Student: What part of the target does the binder cover?

Tutor: A patch of strands and neighboring loops on an immunoglobulin-like domain-containing protein from Enterococcus, where tyrosines and lysines lie beside glycine-rich backbone. Both the complexes and the binding outcomes we discuss are computed, not measured.

Student: Here is the target sequence: MLEAYGAVLPNEYTIGESYITGKYIGGVAKARIAINGTPQALGGTFDSGLFKYYVGANKIKIDDQVTMTAYDINNRVLESNKSIVVRNNKVGEIDG

And here is the starting design, a helical minibinder of 87 residues: NLFASAESDKEIKKLRKLLRKYFKKIGKADFFDEASDAMAKDPEDALSVRNTLRNLLEEYADNPGEAIAILDRMVELFIARARAAAQ

Predicted structure:
């Protein structure tokens, strides 16, 4: 069986946004986040190097530790526990 | 097609009410209301919302197949309505 690879490069998440967004490489087809270690629903759309994962505007709080795990279409883990920076507002910040 | 737009609005409301009952039973009614509003606001993102909702139903619902069929139909209508509006 050939080894799969992939990674996600999430944007910083601002409290109140409905989606986590970012870039991806390789064979990523699905993702889920963990909030303070608790896994959330598997989801996301992955197209042309960009992803969007619906989280809901009220799910993440400012002090939460949020990570994302990326999967291929066969549910193999491609990258685990990629940290997502959580911010309260966007004034004067740099997206990266 | 204006007939598809008017008909889809009525069916979307009907399907949303049915689907909400499933999400209420698994304790996710508020999350579903928010998600449904997001699909209505940005139909181009409906698949991203649908993927999260589908997996919640698969994890928590007693009869996920039924609820997922309702969800997929509602998402199809959101997308079809958005395409019709764009002509």
């Amino acid at each position: 069986m050939l080894e799969a690879y992939g990674a996600v490069l999430p944007n910083e998440y601002t409290i109140g946004e409905s989606y986590i967004t970012g870039k991806y490489i390789g064979g990523v087809a699905k993702a889920r986040i963990a909030i303070n270690g608790t896994p959330q629903a598997l989801g996301g759309t992955f197209d042309s190097g960009l992803f969007k994962y619906y989280v809901g505007a009220n799910k993440i709080k400012i002090d939460d530790q949020v990570t994302m795990t990326a999967y291929d279409i066969n549910n193999r883990v491609l990258e685990s526990n990629k940290s997502i920076v959580v911010r309260n507002n966007k004034v004067g910040e740099i997206d990266g | 097609n204006l007939f598809a737009s008017a008909e889809s609005d009525k069916e979307i409301k009907k399907l949303r009410k049915l689907l909400r009952k499933y999400f209420k039973k698994i304790g996710k009614a508020d999350f579903f209301d928010e998600a449904s509003d997001a699909m209505a606001k940005d139909p181009e993102d409906a698949l991203s919302v649908r993927n999260t909702l589908r997996n919640l139903l698969e994890e928590y619902a007693d009869n996920p197949g039924e609820a997922i069929a309702i969800l997929d139909r509602m998402v199809e209508l959101f997308i079809a309505r958005a395409r019709a509006a764009a002509q």

The first trial combines Glu34Arg and Ala38Gly. What do the original residues do?

Tutor: The binder's Glu34, in helix 3, lies against the target's Gly56 and Ala57, hydrogen bonding to the Ala57 backbone and to Asn58. Ala38, in the following loop, grazes the target's Tyr19 and Tyr54. The pair is predicted to be strongly deleterious, leaving no reliable binding arrangement. Arginine may not suit those hydrogen bonds, and glycine may loosen the loop, but their effects cannot be separated.

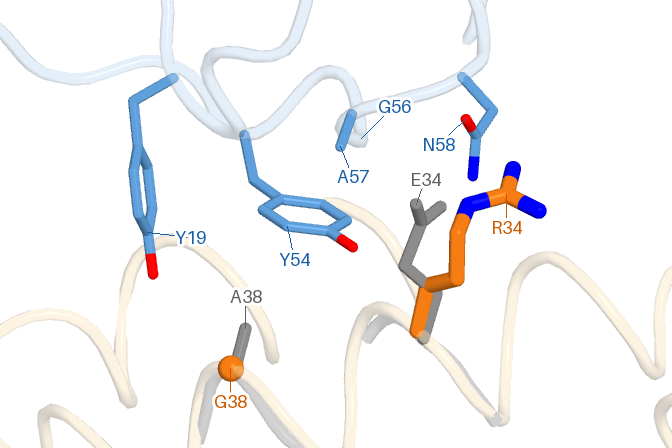
Glu34Arg and Ala38Gly overlaid on the earlier pose near Tyr19, Tyr54, Ala57 and Asn58, with old side chains gray, new ones orange and target residues blue. Each close-up shows one of several predicted models, with close polar atoms joined by dashes; the text goes by what most predictions agree on, which may be fewer bonds.

Student: What about Val49Met, in helix 4?

Tutor: Val49 rests against the target's Tyr19 and Tyr54. With methionine, the design is predicted to bind far worse, and its position on the target becomes uncertain. The longer side chain probably needs more room than the tyrosines leave.

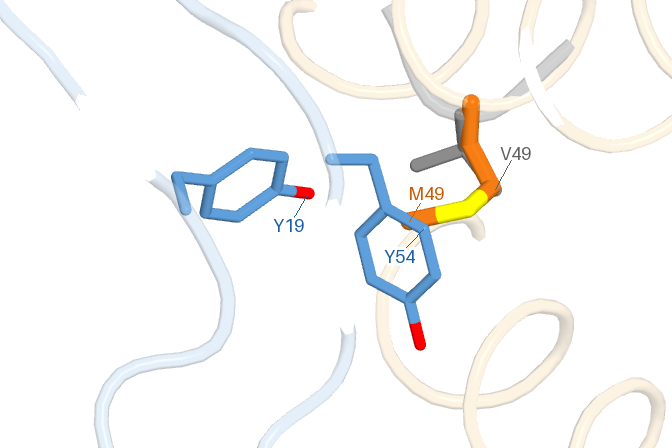
Val49Met overlaid on the earlier pose beside the target's Tyr19 and Tyr54.

Student: And Phe31Met?

Tutor: Phe31, in helix 3, contacts the target's Tyr54, Val55 and Lys59. This mutation is predicted to be harmful, though less drastically. The modeled complex is too uncertain to assign new contacts, but a flexible chain may replace a broad, rigid ring poorly.

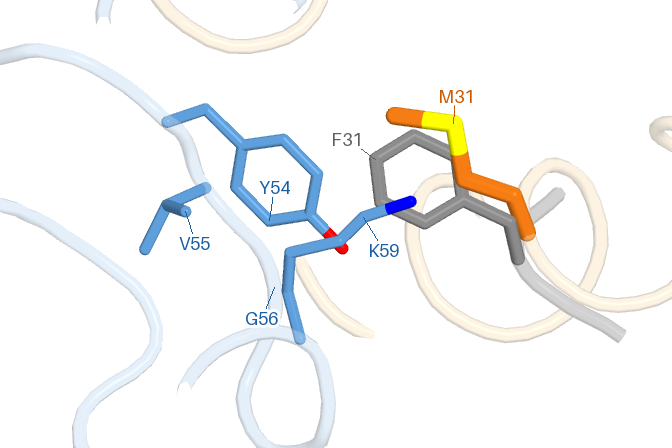
Phe31Met with the target's Tyr54, Val55, Gly56 and Lys59.

Student: How does Ala35Val fare?

Tutor: Ala35, also in helix 3, touches the target's Tyr54 and hydrogen bonds to it through its own backbone. Valine is predicted to be very harmful, with no dependable docking. That bond requires a close approach, which extra bulk could obstruct.

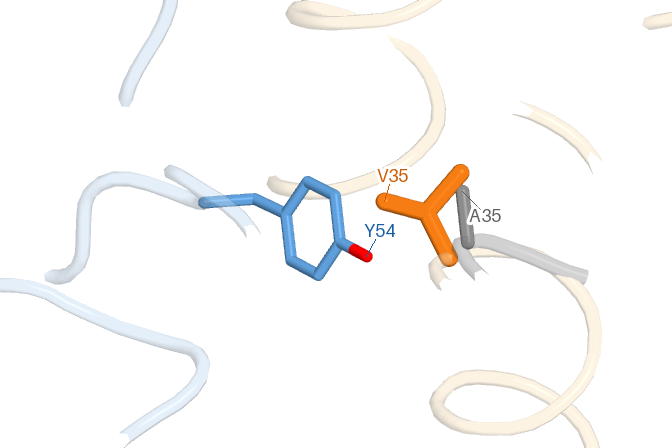
Ala35Val overlaid on the earlier pose next to the target's Tyr54.

Student: Suppose we return to position 49 with Val49Ile.

Tutor: That adds a single carbon to the valine lying against the target's Tyr19 and Tyr54. Predicted binding is far worse, and no placement is convincing. Since isoleucine keeps valine's branching and hydrophobicity, size is the likely problem.

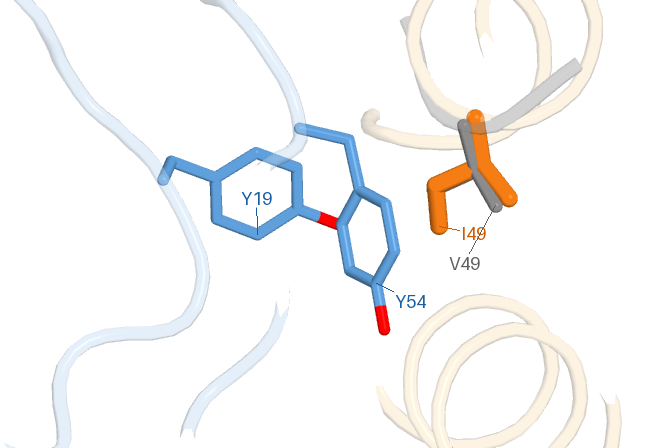
Val49Ile overlaid on the earlier pose with the target's Tyr19 and Tyr54.

Student: What happens next door, with Ser48Val?

Tutor: Ser48 touches the target's Lys52 and hydrogen bonds to the backbone of Lys52 and Tyr54. The mutation is predicted to be beneficial, so this design becomes the incumbent, the one that later trials build on and are compared with. Valine gives up those bonds but nestles against the target's Tyr19, Thr45, Lys52, Tyr53 and Tyr54. Covering that surface with a nonpolar group apparently outweighs the hydroxyl's bonds, which compete with water anyway.

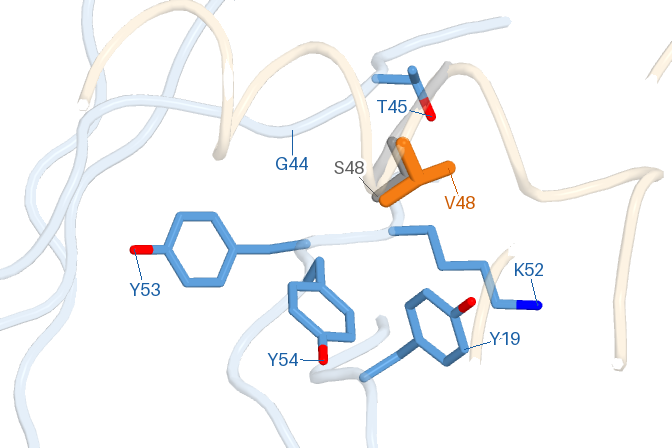
Ser48Val among the target's Tyr19, Thr45, Lys52, Tyr53 and Tyr54.

Student: One helical turn along, what does Thr52Ser do?

Tutor: The binder's Thr52 lies against the target's Tyr54 and hydrogen bonds to its backbone. Serine is predicted to be strongly deleterious, and the complex becomes poorly defined. The hydroxyl is still available, so threonine's methyl may matter, either filling space or holding the side chain in position.

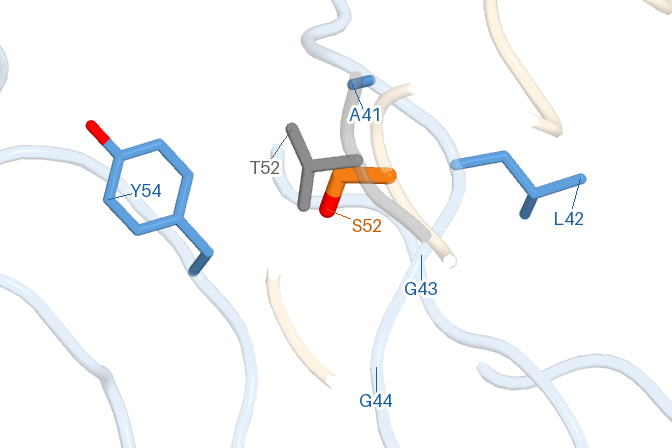
Thr52Ser near the target's Ala41, Leu42, Gly43, Gly44 and Tyr54.

Student: What about an aromatic residue, with Val49Phe?

Tutor: Again this replaces the valine beside the target's Tyr19 and Tyr54. The variant is predicted to bind far worse than the incumbent and finds no credible fit. Aromatic rings can pair well, but only given room, and all three larger replacements suggest there is little.

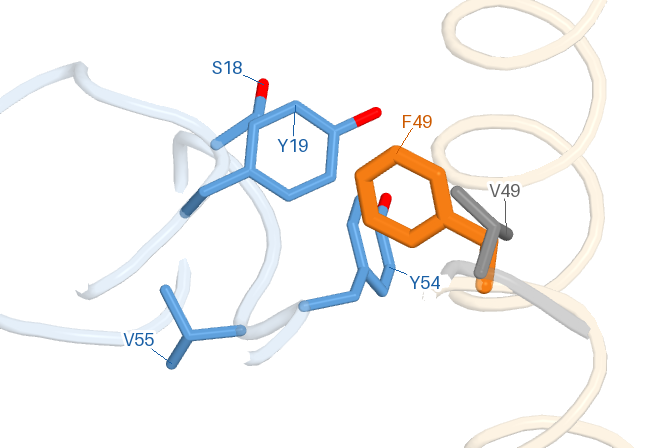
Val49Phe overlaid on the earlier pose near the target's Ser18, Tyr19, Tyr54 and Val55.

Student: The next trial pairs Phe31Gln with Thr52Ile.

Tutor: In the incumbent, Phe31 touches the target's Tyr54 and Lys59, while Thr52 meets Tyr54 and bonds to its backbone. Together the mutations are predicted to be very harmful, leaving the binder's placement unresolved. One removes an aromatic ring and the other trades a hydroxyl for nonpolar bulk, so either or both could be responsible.

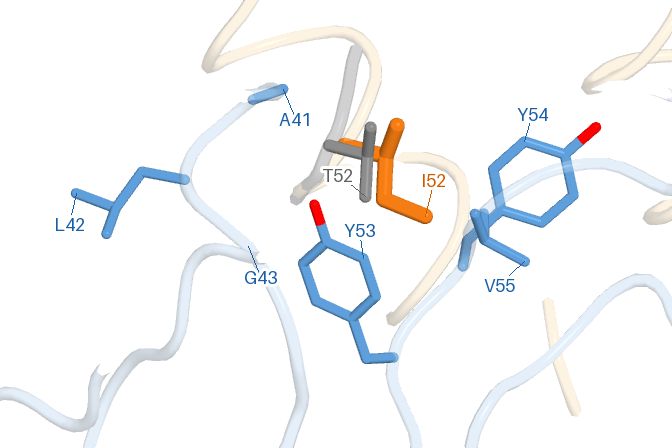
Thr52Ile overlaid on the earlier pose near the target's Ala41, Leu42, Gly43 and Tyr54.

Student: What about Met39Pro, in the loop between helices 3 and 4?

Tutor: Met39 has no consistent contact with the target. Proline is predicted to be helpful, and it joins Val48 in the incumbent. Pro39 touches the target's Ser18, and its backbone hydrogen bonds to Tyr19. Meanwhile, the binder's Phe31 loses contact with Lys59, and its Asp45 stops nestling against Tyr19 and Lys52, though the salt bridge to Lys52 remains. Proline restricts the backbone, so it may hold the loop in a suitable shape.

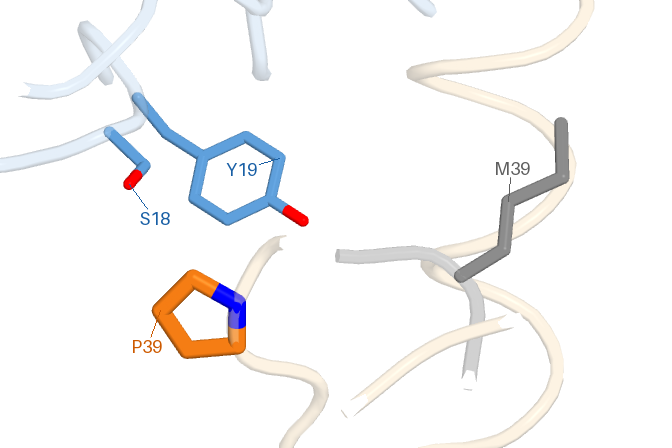
Met39Pro beside the target's Ser18 and Tyr19, with the old binder overlaid on the new pose.

Student: And Leu2Arg, in helix 1?

Tutor: Leu2 only brushes the target's Tyr19. The change is predicted to be neutral, so the incumbent stays. Arg2 makes no lasting contact, the binder's Asp45 regains its contact with Tyr19, and Pro39 loses its contacts with Ser18 and Tyr19. That hints that proline's benefit may not rest on those contacts alone.

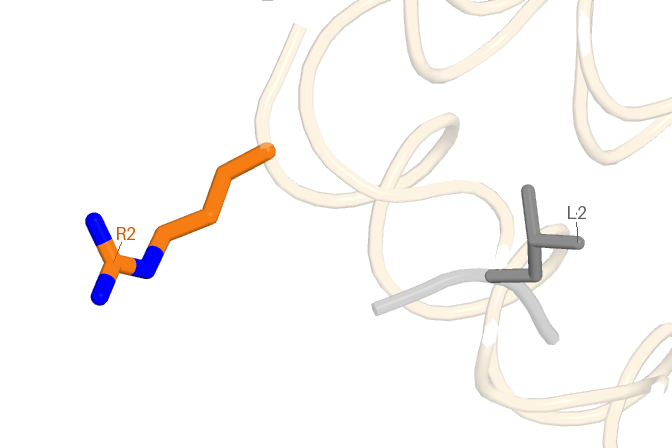
Leu2Arg, with the old binder overlaid on the new pose and no target residue near enough to draw.

Student: What do Glu44Ser and Phe78Tyr do together?

Tutor: Neither Glu44, in helix 4, nor Phe78, in helix 5, consistently touches the target. This variant is predicted to bind better, and both mutations are carried forward. The new residues make no regular target contact either, so the contacts do not explain the gain. An effect on the binder's own fold is possible, but neither mutation can be singled out.

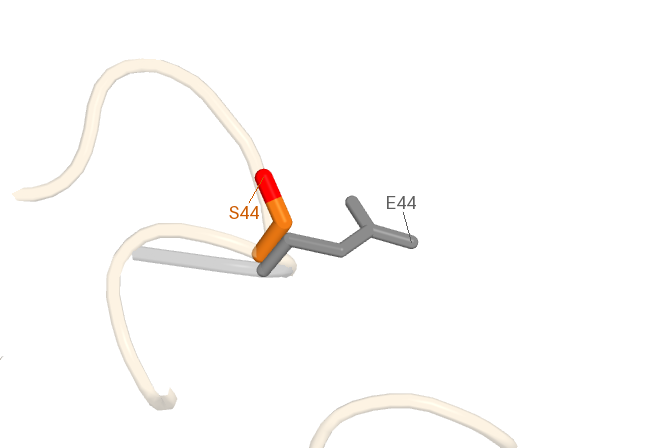
Glu44Ser, with no target residue close enough to show.

Student: How about Val48Trp?

Tutor: Val48 sits among the target's Tyr19, Thr45, Lys52, Tyr53 and Tyr54. Tryptophan is predicted to be severely deleterious, with no trustworthy complex. The site seems to reward a compact nonpolar group while lacking space for a double ring.

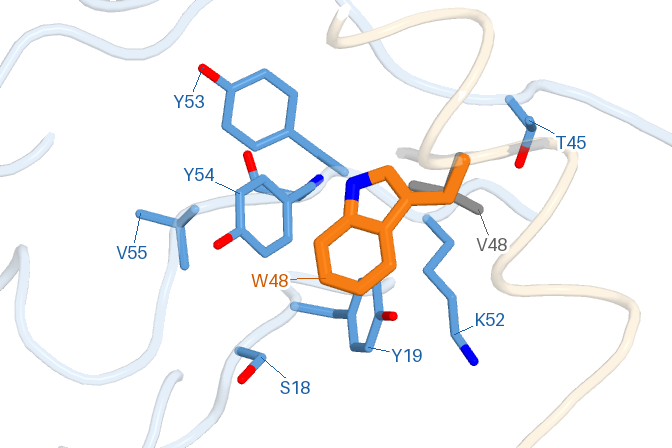
Val48Trp overlaid on the earlier pose amid the target's Tyr19, Thr45, Lys52, Tyr53 and Tyr54.

Student: What if Glu34Arg is combined with Asp45Lys?

Tutor: The binder's Glu34 now bonds just to the target's Ala57 backbone, and its Asp45 forms the salt bridge with the target's Lys52. Reversing both charges is predicted to be very harmful, and the docking becomes unreliable. Lys45 would face a like charge, and arginine's side chain cannot accept a hydrogen bond as glutamate's does. Both explanations are plausible, but this trial isolates neither.

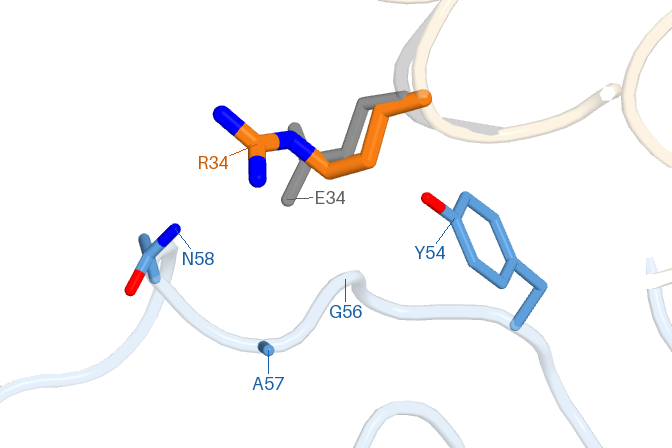
Glu34Arg overlaid on the earlier pose near the target's Tyr54, Gly56, Ala57 and Asn58.

Student: Then comes Leu2Tyr with Glu59Ala.

Tutor: Leu2 skims the target's Tyr19, and the binder's Glu59, in helix 4, forms a salt bridge with the target's Arg32 in the incumbent. The combination is predicted to bind far worse. Neither new residue keeps a regular target contact. Elsewhere, the binder's Asp45 gains contact with Tyr19, while Glu34 loses its bond to Ala57. Since position 2 tolerated arginine, I suspect the lost salt bridge, although tyrosine could also contribute.

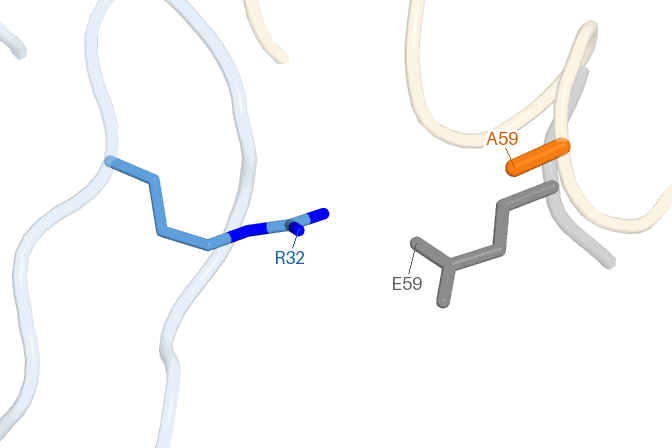
Glu59Ala with the target's Arg32.

Student: What does Thr52Met do?

Tutor: By now the binder's Thr52 makes only light contact with the target's Ala41, Leu42, Gly43, Gly44 and Tyr54. Methionine is predicted to be strongly deleterious, leaving no well-defined binding mode. Those light contacts hardly explain it, but serine was also disfavored, so the space may call for threonine's particular size and shape.

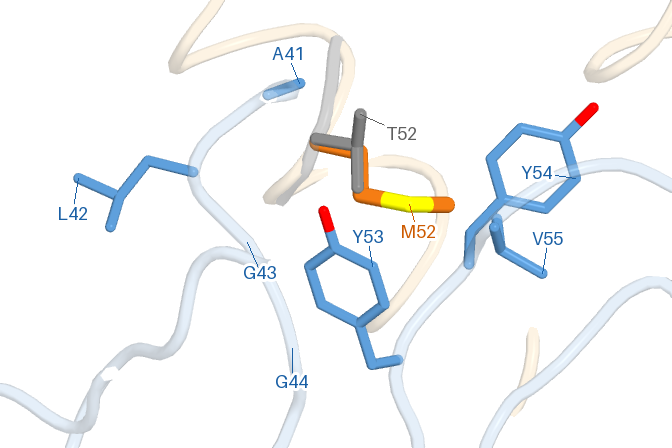
Thr52Met overlaid on the earlier pose near the target's Ala41, Leu42, Gly43, Gly44 and Tyr54.

Student: And Ala35Glu?

Tutor: Ala35 still lies against the target's Tyr54, with its backbone hydrogen bond intact. Predicted binding is far worse with glutamate, and the binder cannot be placed with confidence. As with valine, crowding is the likely cause, perhaps compounded here by burying a charge.

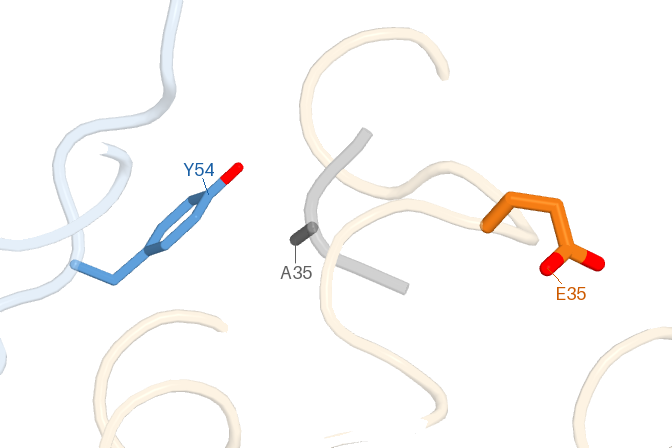
Ala35Glu overlaid on the earlier pose against the target's Tyr54.

Student: What about Glu34Asn on its own?

Tutor: It replaces the glutamate that bonds to the target's Ala57 backbone. This is predicted to be very harmful, with the complex again uncertain. Asparagine can accept hydrogen bonds, but it is shorter and uncharged, so glutamate's reach, its charge or both seem to matter. That also fits the two trials containing Arg34.

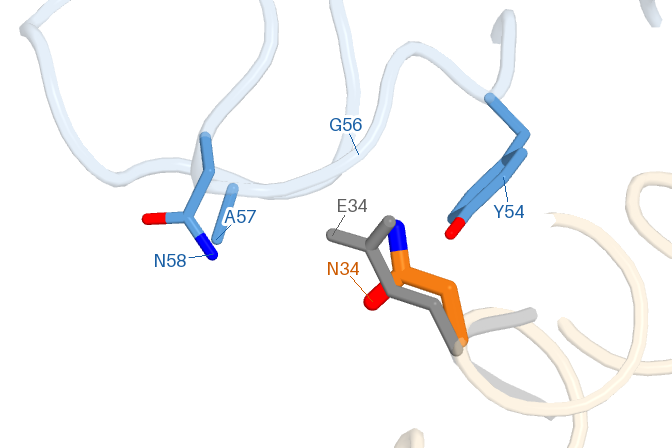
Glu34Asn overlaid on the earlier pose by the target's Tyr54, Gly56, Ala57 and Asn58.

Student: Which design comes out best overall?

Tutor: The one carrying Met39Pro, Glu44Ser, Ser48Val and Phe78Tyr. It is predicted to bind far better than the start, and its modeled interface is well defined. Its sequence is: NLFASAESDKEIKKLRKLLRKYFKKIGKADFFDEASDAPAKDPSDALVVRNTLRNLLEEYADNPGEAIAILDRMVELYIARARAAAQ

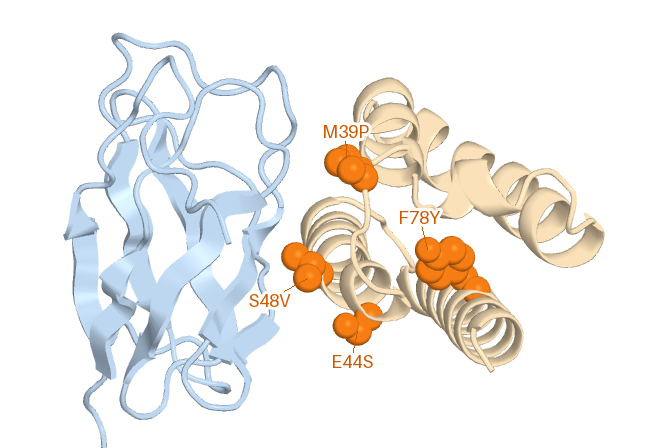
The whole final complex, with the target pale blue, the binder pale orange and side chains that differ from the start as orange spheres.

Student: So what does this target want from a binder?

Tutor: The predictions favor a close fit around the target's Tyr54, supplied by the binder's Phe31, Ala35, Ala38, Val48 and Val49. They favor an aromatic ring at 31, a very small side chain at 35, compact valines at 48 and 49, and threonine nearby at 52. Proline is preferred at 39 in the loop, while Ser44 and Tyr78 are supported only as a pair.

Around that center, they favor keeping Glu34 for the target's Ala57 backbone and, on evidence from paired mutations only, Asp45 for the target's Lys52 and Glu59 for its Arg32. The binder's Asn51 and Asn55 also bond to the target's backbone at Gly44 and Leu42, and its Leu56 touches Ala41, though no trial tests them. What the predictions disfavor is extra bulk at 35 or 49, a large ring at 48, shrinking or enlarging Thr52, and removing or reversing the negative charges that meet the target.